# Reshaping a minibinder for a ricin B lectin domain

Our starting design is a 75-residue minibinder that lays a strand alongside a strand of its target, a ricin B lectin domain-containing protein from Pisolithus. Every structure and binding effect here comes from computation, not experiment.

The target: MVADIQSGIYAIINVEAINVCLEILGPQSNFAVIAQPFRSHPNQAWMVHRGVDGTYAISGLHHPLLLNAFPSEHGARVVGMPVTCWWSIENEPGFENIYRLSLAHTYLDLEIANNGGFLLGGPITVGERSGGHNQLWRLQRLSFVVS

The starting binder: LKSPEEWQREMAELLAAAFRKMLGVDLELFRDEDGNLVLESEDGKVRIVFDKDDPDEITIRIPKEYFEKLRRHLQ

Backbone model:
């Protein structure tokens, strides 16, 4: 079921682990995207922008690189890249606030790799759609008021 | 899968621990008059509000110096 996500700033939080989210690393780690507990860190905030065709571009707030997986295949690592990658966002059937994020025009879903582990700092990949909770996400809207 | 209330409580606990560890700021957890779950520092300068009516919304009120300290902690 196609989601209607308002453009804005979000934490992308996995449903499997206790509030583990996407975090982008810096240039020394080639902007790899990893799983880390949410702590309101700027590298855990993502600008989600709705495109004209209903797919989404997702960029880091602190490192303004686009969430990307290349090559477009099962197991590909997710990293920040200067090249736009489009994502489809769909509600998980039966849930209003739980989503799958897929590379556009594929069934390669954003996931925490090694779904049998609780390893913090583990890689984020795309994988063939499964029934696993490692492919299910909440989109937590964040409103920063800096004074 | 957790309910919105369970999710908000766990998020609040993680944020309180993170602010103590990364910023040395202790946050008190309470419900405000409207029923929102709130984390707030003693001086009121840090305030995190979990909207009762929109569980997907968190507002984070933070002084600029603390926000910059968070950014440096990444480096």
């Amino acid at each position: 079921m196609v989601a209607d996500i308002q453009s804005g700033i979000y934490a992308i939080i996995n449903v499997e682990a206790i509030n583990v989210c996407l975090e982008i690393l810096g240039p020394q780690s080639n902007f790899a995207v990893i799983a880390q507990p949410f702590r309101s860190h700027p590298n855990q905030a993502w600008m989600v922008h709705r495109g004209v065709d209903g797919t989404y571009a997702i960029s880091g707030l602190h490192h303004p690189l686009l969430l990307n997986a290349f090559p477009s295949e099962h197991g590909a690592r997710v990293v920040g890249m200067p090249v736009t990658c489009w994502w489809s966002i769909e509600n998980e059937p039966g849930f209003e606030n739980i989503y799958r994020l897929s590379l556009a025009h594929t069934y390669l879903d954003l996931e925490i790799a090694n779904n049998g582990g609780f390893l913090l700092g583990g890689p984020i990949t795309v994988g063939e759609r499964s029934g696993g909770h490692n492919q299910l996400w909440r989109l937590q809207r964040l409103s920063f008021v800096v004074s | 899968l957790k309910s919105p209330e369970e999710w908000q409580r766990e998020m609040a606990e993680l944020l309180a621990a993170a602010f103590r560890k990364m910023l040395g700021v202790d946050l008190e957890l309470f419900r405000d008059e409207d029923g929102n779950l709130v984390l707030e520092s003693e001086d009121g300068k840090v305030r995190i509000v979990f909207d009762k009516d929109d569980p997907d919304e968190i507002t984070i009120r933070i002084p600029k110096e603390y926000f910059e300290k968070l950014r440096r902690h990444l480096q």

The binder's strand 4 pairs backbone to backbone with target R141, S143, V145 and S147. Helix 1 lies across target I13, I18, N19, F38 and R39, while helix 2 meets target H41, P42, F144 and V146. We compare each mutant with the incumbent, the best design so far. Replacements always refer to the binder.

## 1. W7→L + F67→I

The W7→L + F67→I mutant is predicted to bind far less tightly than the incumbent. Binder W7, in helix 1, rests on target I13, N19 and R138, and binder F67, in helix 2, on target P42, F144 and V146. The mutant has no reliable pose. Shrinking these aromatics may cost packing, but we cannot separate their effects.

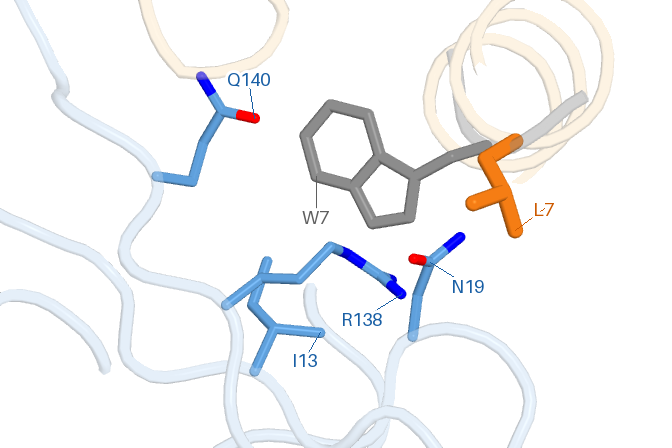
W7→L, laid onto the earlier pose, with the old side chain gray, the new one orange, and target I13, N19, R138 and Q140 blue. Only one of the repeated predictions is pictured each time, with dashes for its possible hydrogen bonds; the discussion ignores those that don't recur across predictions.

## 2. I60→M

Our model estimates that I60→M sharply diminishes binding. Binder I60 sits mid-strand, pairing with target S143 and V145 and leaning on F144. With methionine, no convincing pose emerges. Isoleucine branches at its beta carbon, which suits a strand, so hydrophobicity alone may not be enough here.

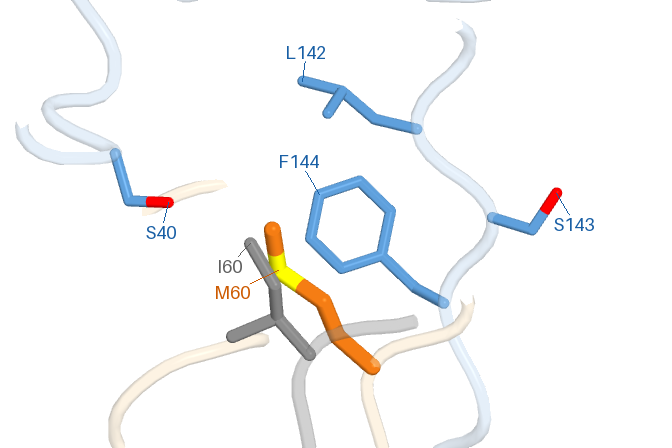
I60→M with target S40, L142, S143 and F144.

## 3. E10→K + I62→Q

The predicted effect of E10→K + I62→Q is reduced engagement. Binder E10 touches target I18 from helix 1, and binder I62 pairs with target V145 and S147. The mutant's placement is uncertain, so we cannot tell whether the charge reversal or the polar strand residue matters more.

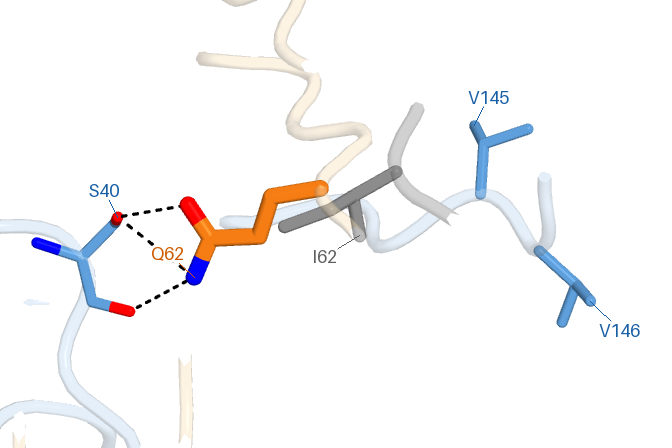
I62→Q with target S40, V145 and V146.

## 4. I58→D

The I58→D mutant is expected to bind much more weakly than the incumbent. Binder I58 lies against target Q140 and pairs with R141 and S143; with aspartate, the model finds no dependable pose. Aspartate is a poor strand former and costly to bury, either of which could explain this.

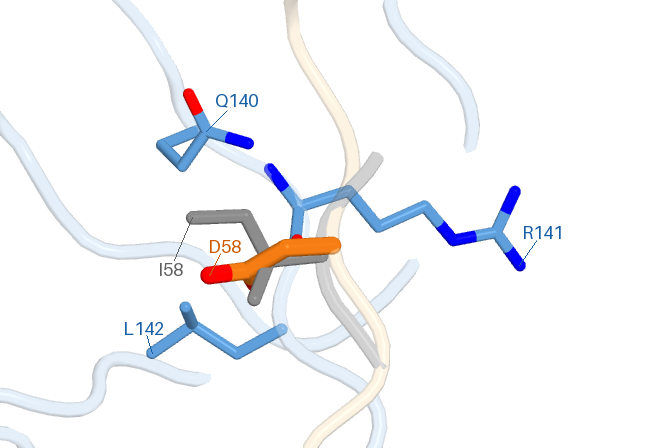
I58→D with target Q140, R141 and L142.

## 5. T59→L

By our model's estimate, T59→L leaves binding essentially unchanged. Either side chain rests on target S143 from strand 4, though binder M11 loses touch with target N19. The threonine hydroxyl seems dispensable, and we keep the incumbent.

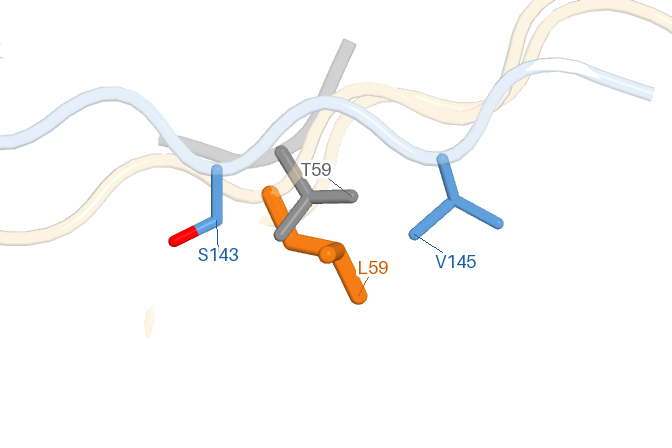
T59→L with target S143 and V145.

## 6. E10→W + M11→L

With E10→W + M11→L, computed engagement falls below the incumbent's. In helix 1, binder E10 meets target I18, and binder M11 nestles among target I13, N19 and F38. The mutant cannot be placed with confidence. Added bulk or lost reach could be responsible.

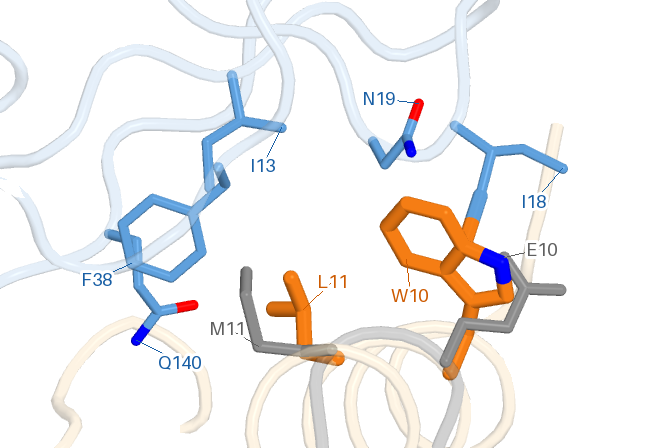
E10→W + M11→L with target I13, I18, N19, F38 and Q140.

## 7. I60→M + K64→E

The I60→M + K64→E mutant is predicted to bind far less tightly, again without a trustworthy pose. Besides changing the strand residue against target F144, it reverses the charge of binder K64, which touches target V146 from helix 2. I60→M alone gives a large predicted loss, so we learn only that glutamate does not rescue it.

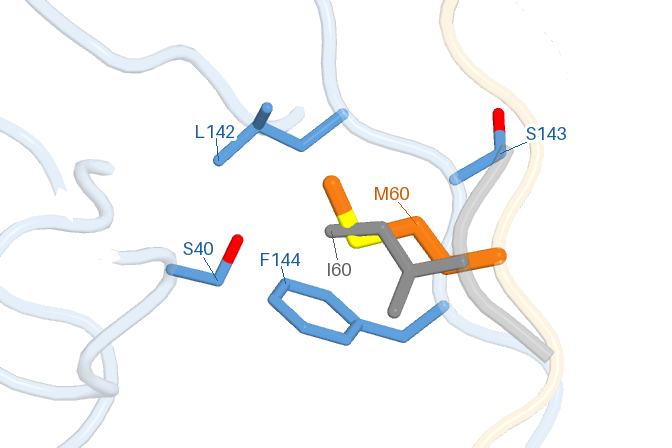
I60→M, laid onto the earlier pose, with target S40, L142, S143 and F144.

## 8. I62→F

Our model estimates that I62→F weakens binding. The original residue bonds through its backbone to target V145 and S147, and the mutant has no settled pose. A rigid ring may be hard to accommodate at this end of the strand.

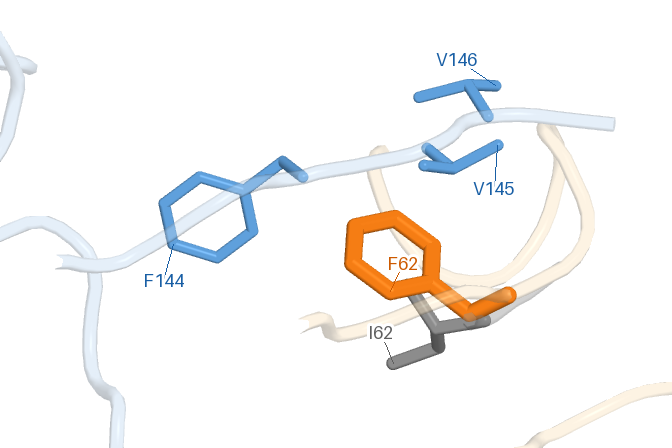
I62→F with target F144, V145 and V146.

## 9. F19→L

The modelled effect of F19→L is engagement comparable to the incumbent's. Binder F19, in helix 1, only grazes target S40, and leucine makes no lasting contact, so there is probably little to lose. Binder I58 picks up target L142, while binder M11 leaves target N19. The incumbent stays.

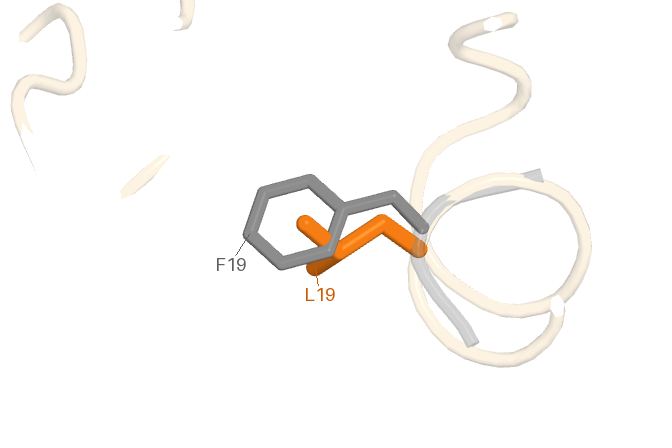
F19→L, with the old binder laid onto the new pose and no target residue close enough to draw.

## 10. L1→Y

The L1→Y mutant is expected to bind about as tightly as the incumbent. At the binder's N-terminus, tyrosine covers the same target residues as leucine: V15, F95, I98 and H133. Binder W7 gains target I18, and binder M11 loses target N19. The ring apparently adds little, and we keep leucine.

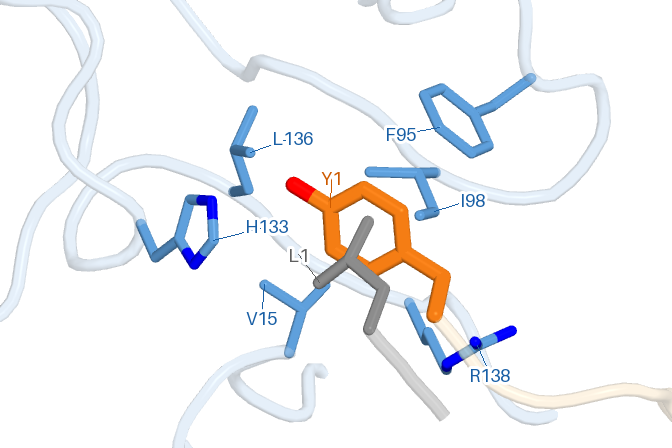
L1→Y with target V15, F95, I98, H133, L136 and R138.

## 11. P4→I + L14→Q

Our model estimates that P4→I + L14→Q greatly boosts binding. In helix 1, binder L14 simply rests on target I18 and N19, whereas glutamine hydrogen-bonds to the backbone of target I18 and F38. Binder P4 has no regular contact, and isoleucine just brushes target N97 and R138. Binder K2 also gains a bond to the backbone of target A17.

An amide suits exposed loop backbone, making glutamine the appealing explanation, but neither replacement is tested alone. We carry both into the new incumbent.

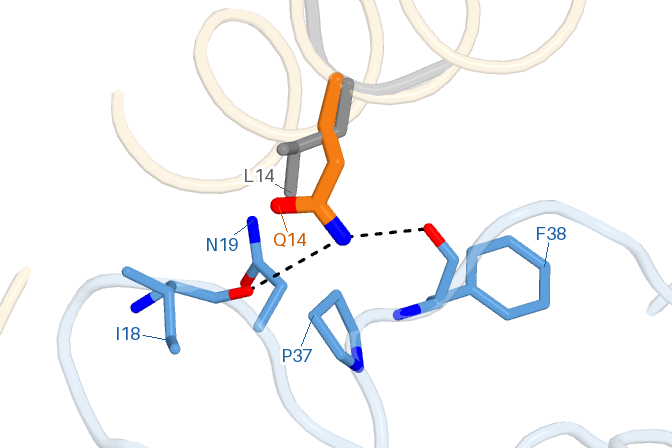
L14→Q with target I18, N19, P37 and F38.

## 12. R61→H + I62→M

For R61→H + I62→M, predicted engagement improves on the incumbent's. The local contacts persist: binder H61 lies on target V145, and binder M62 pairs with target V145 and S147. Farther away, binder Q14 bonds to target N19, binder F19 settles on target S40, and binder L70 on target H41, while binder K2 loses its bonds to target A17 and R138.

Flexible, nonpolar methionine may fit where glutamine and phenylalanine do not, though histidine could equally be responsible. This mutant becomes the incumbent.

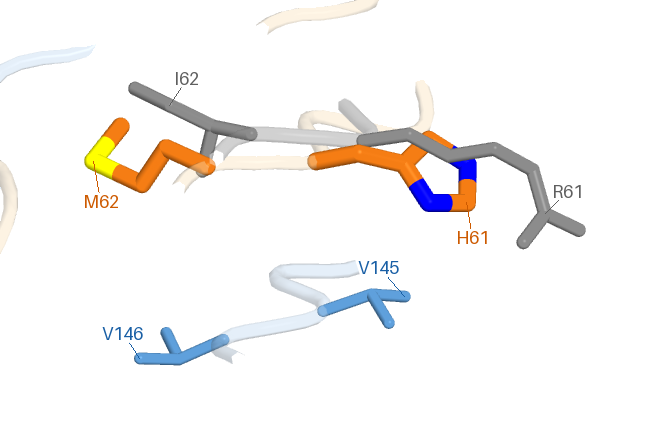
R61→H + I62→M with target V145 and V146.

## 13. I58→V + I60→H

The I58→V + I60→H mutant is predicted to bind less tightly. Binder V58 keeps its predecessor's contacts, and binder H60 retains the pairing and target F144 while adding a hydrogen bond to target S40. Among other shifts, binder D56 loses its bond to target Q140, and binder L70 its packing on target H41. The result fits a preference for isoleucine at binder position 60, but valine may contribute.

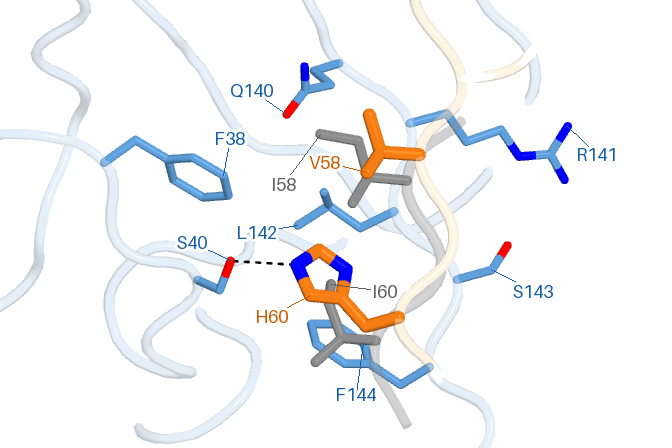
I58→V + I60→H with target F38, S40 and Q140 through F144.

## 14. F19→Y

Our model estimates that F19→Y strengthens binding. Binder F19 now rests on target S40, and tyrosine turns that contact into a hydrogen bond. The ring plausibly holds the added hydroxyl just within reach of the serine. Binder H73 also gains a backbone hydrogen bond to target H41. We take this as the incumbent.

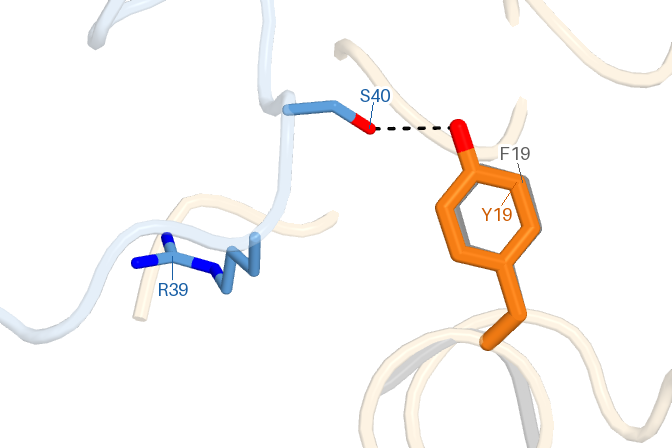
F19→Y with target R39 and S40.

## 15. W7→D + I58→T

Computed engagement with W7→D + I58→T is comparable to the incumbent's. Binder W7 bonds to target N19 and rests on R138 and Q140; aspartate gives all that up. Binder T58 keeps the strand pairing and hydrogen-bonds to target Q140. Binder P55 also bonds to that glutamine, while binder E57 loses its salt bridge to target R141.

Gains may offset losses. Threonine is uncharged and beta-branched, which could explain why position 58 accepts it more readily than aspartate. The incumbent stays.

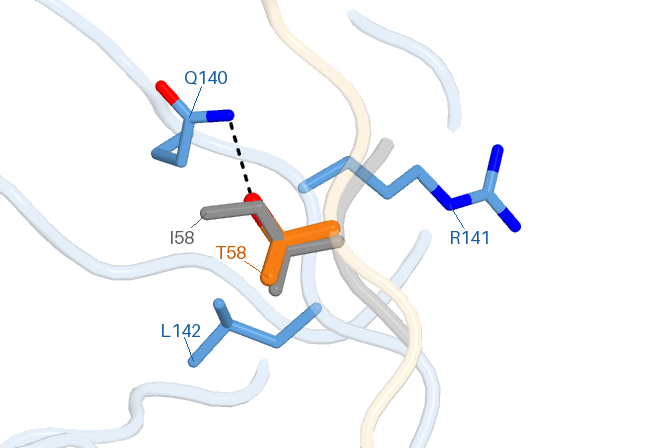
I58→T with target Q140, R141 and L142.

## 16. F67→M

The F67→M mutant is expected to bind about as tightly as the incumbent, which we retain. Methionine reaches the same nonpolar patch of target P42, F144 and V146. This helix 2 position therefore seems to need hydrophobic reach more than a ring.

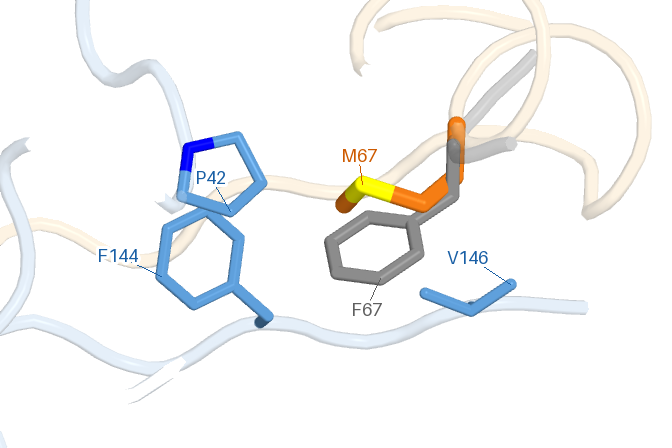
F67→M with target P42, F144 and V146.

## 17. Y19→E + E57→R

Our model estimates that Y19→E + E57→R severely diminishes binding. Binder E19 still bonds to target S40. On strand 4, however, binder E57 has a salt bridge to target R141 and a hydrogen bond to S143; arginine forfeits these and puts positive charge beside R141. Binder L70 and H73 also lose their backbone bonds to target H41. Repulsion is a likely cause, though removing the tyrosine ring may matter too.

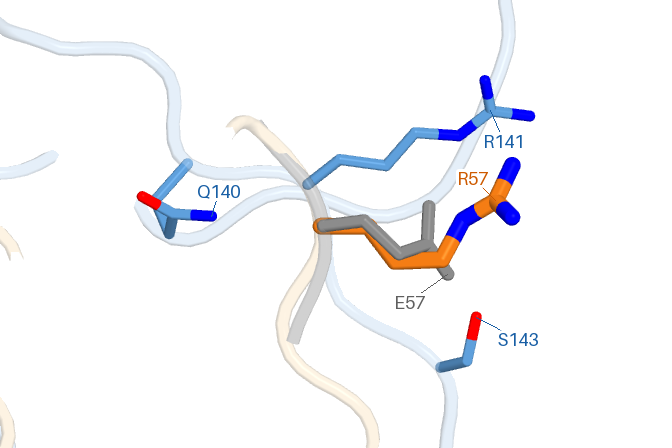
E57→R with target Q140, R141 and S143.

## 18. L70→F + L74→V

With L70→F + L74→V, predicted engagement is reduced. In helix 2, binder F70 keeps leucine's backbone bond to target H41 and its contact with P42, and spreads onto S40 and H41. In the following loop, binder L74 skims target R39, whereas valine rests on target H41. These added contacts do not explain the decline, and the incumbent stays.

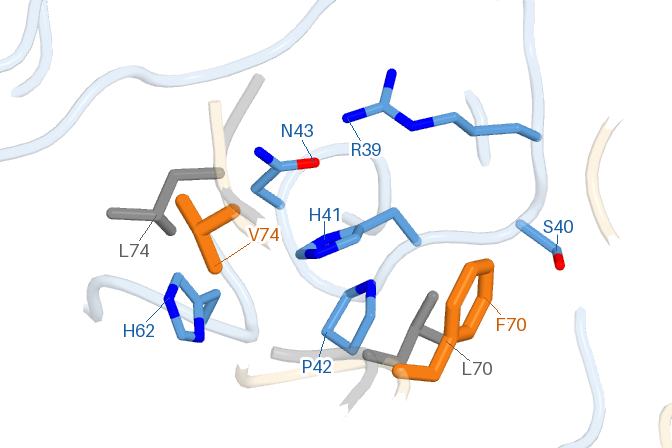
L70→F + L74→V with target R39 through N43 and H62.

## What this target wants

The best design carries P4→I + L14→Q + F19→Y + R61→H + I62→M. It is predicted to bind far better than the start, with a confidently modelled interface.

Its sequence: LKSIEEWQREMAEQLAAAYRKMLGVDLELFRDEDGNLVLESEDGKVRIVFDKDDPDEITIHMPKEYFEKLRRHLQ

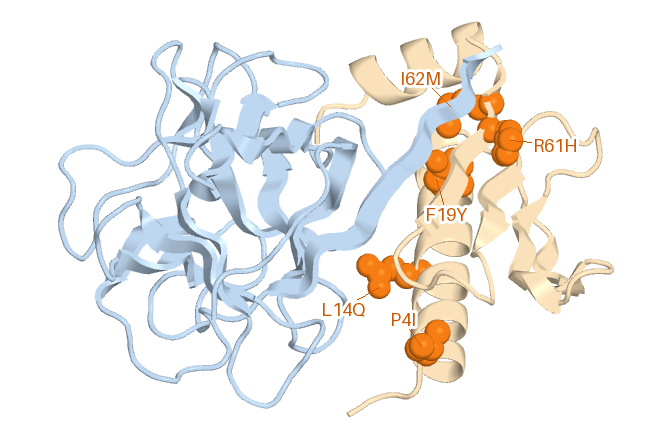
The final complex, with the target pale blue, the binder pale orange, and side chains that differ from the start as orange spheres.

The predictions favor a binder strand paired along target R141 to S147. They prefer isoleucine at binder position 60, against target F144, and an uncharged, beta-branched residue at 58. Glutamate suits position 57, opposite target R141. Histidine at 61 and methionine at 62 help as a pair, while 59 accepts threonine or leucine.

From the helices, they favor hydrogen bonds to the target's loops: binder Q14, introduced alongside I4, reaches the backbone of target I18 and F38, and binder Y19 reaches target S40. Binder M11 and L15 supply nonpolar packing on target F38, and phenylalanine or methionine at 67 covers target P42, F144 and V146. Binder W7 appears replaceable, at least alongside T58 in the improved design.

The predictions disfavor aspartate at binder position 58, methionine at 60, phenylalanine at 62 and, less certainly, positive charge facing target R141. Extra contacts alone are no guarantee of better predicted binding.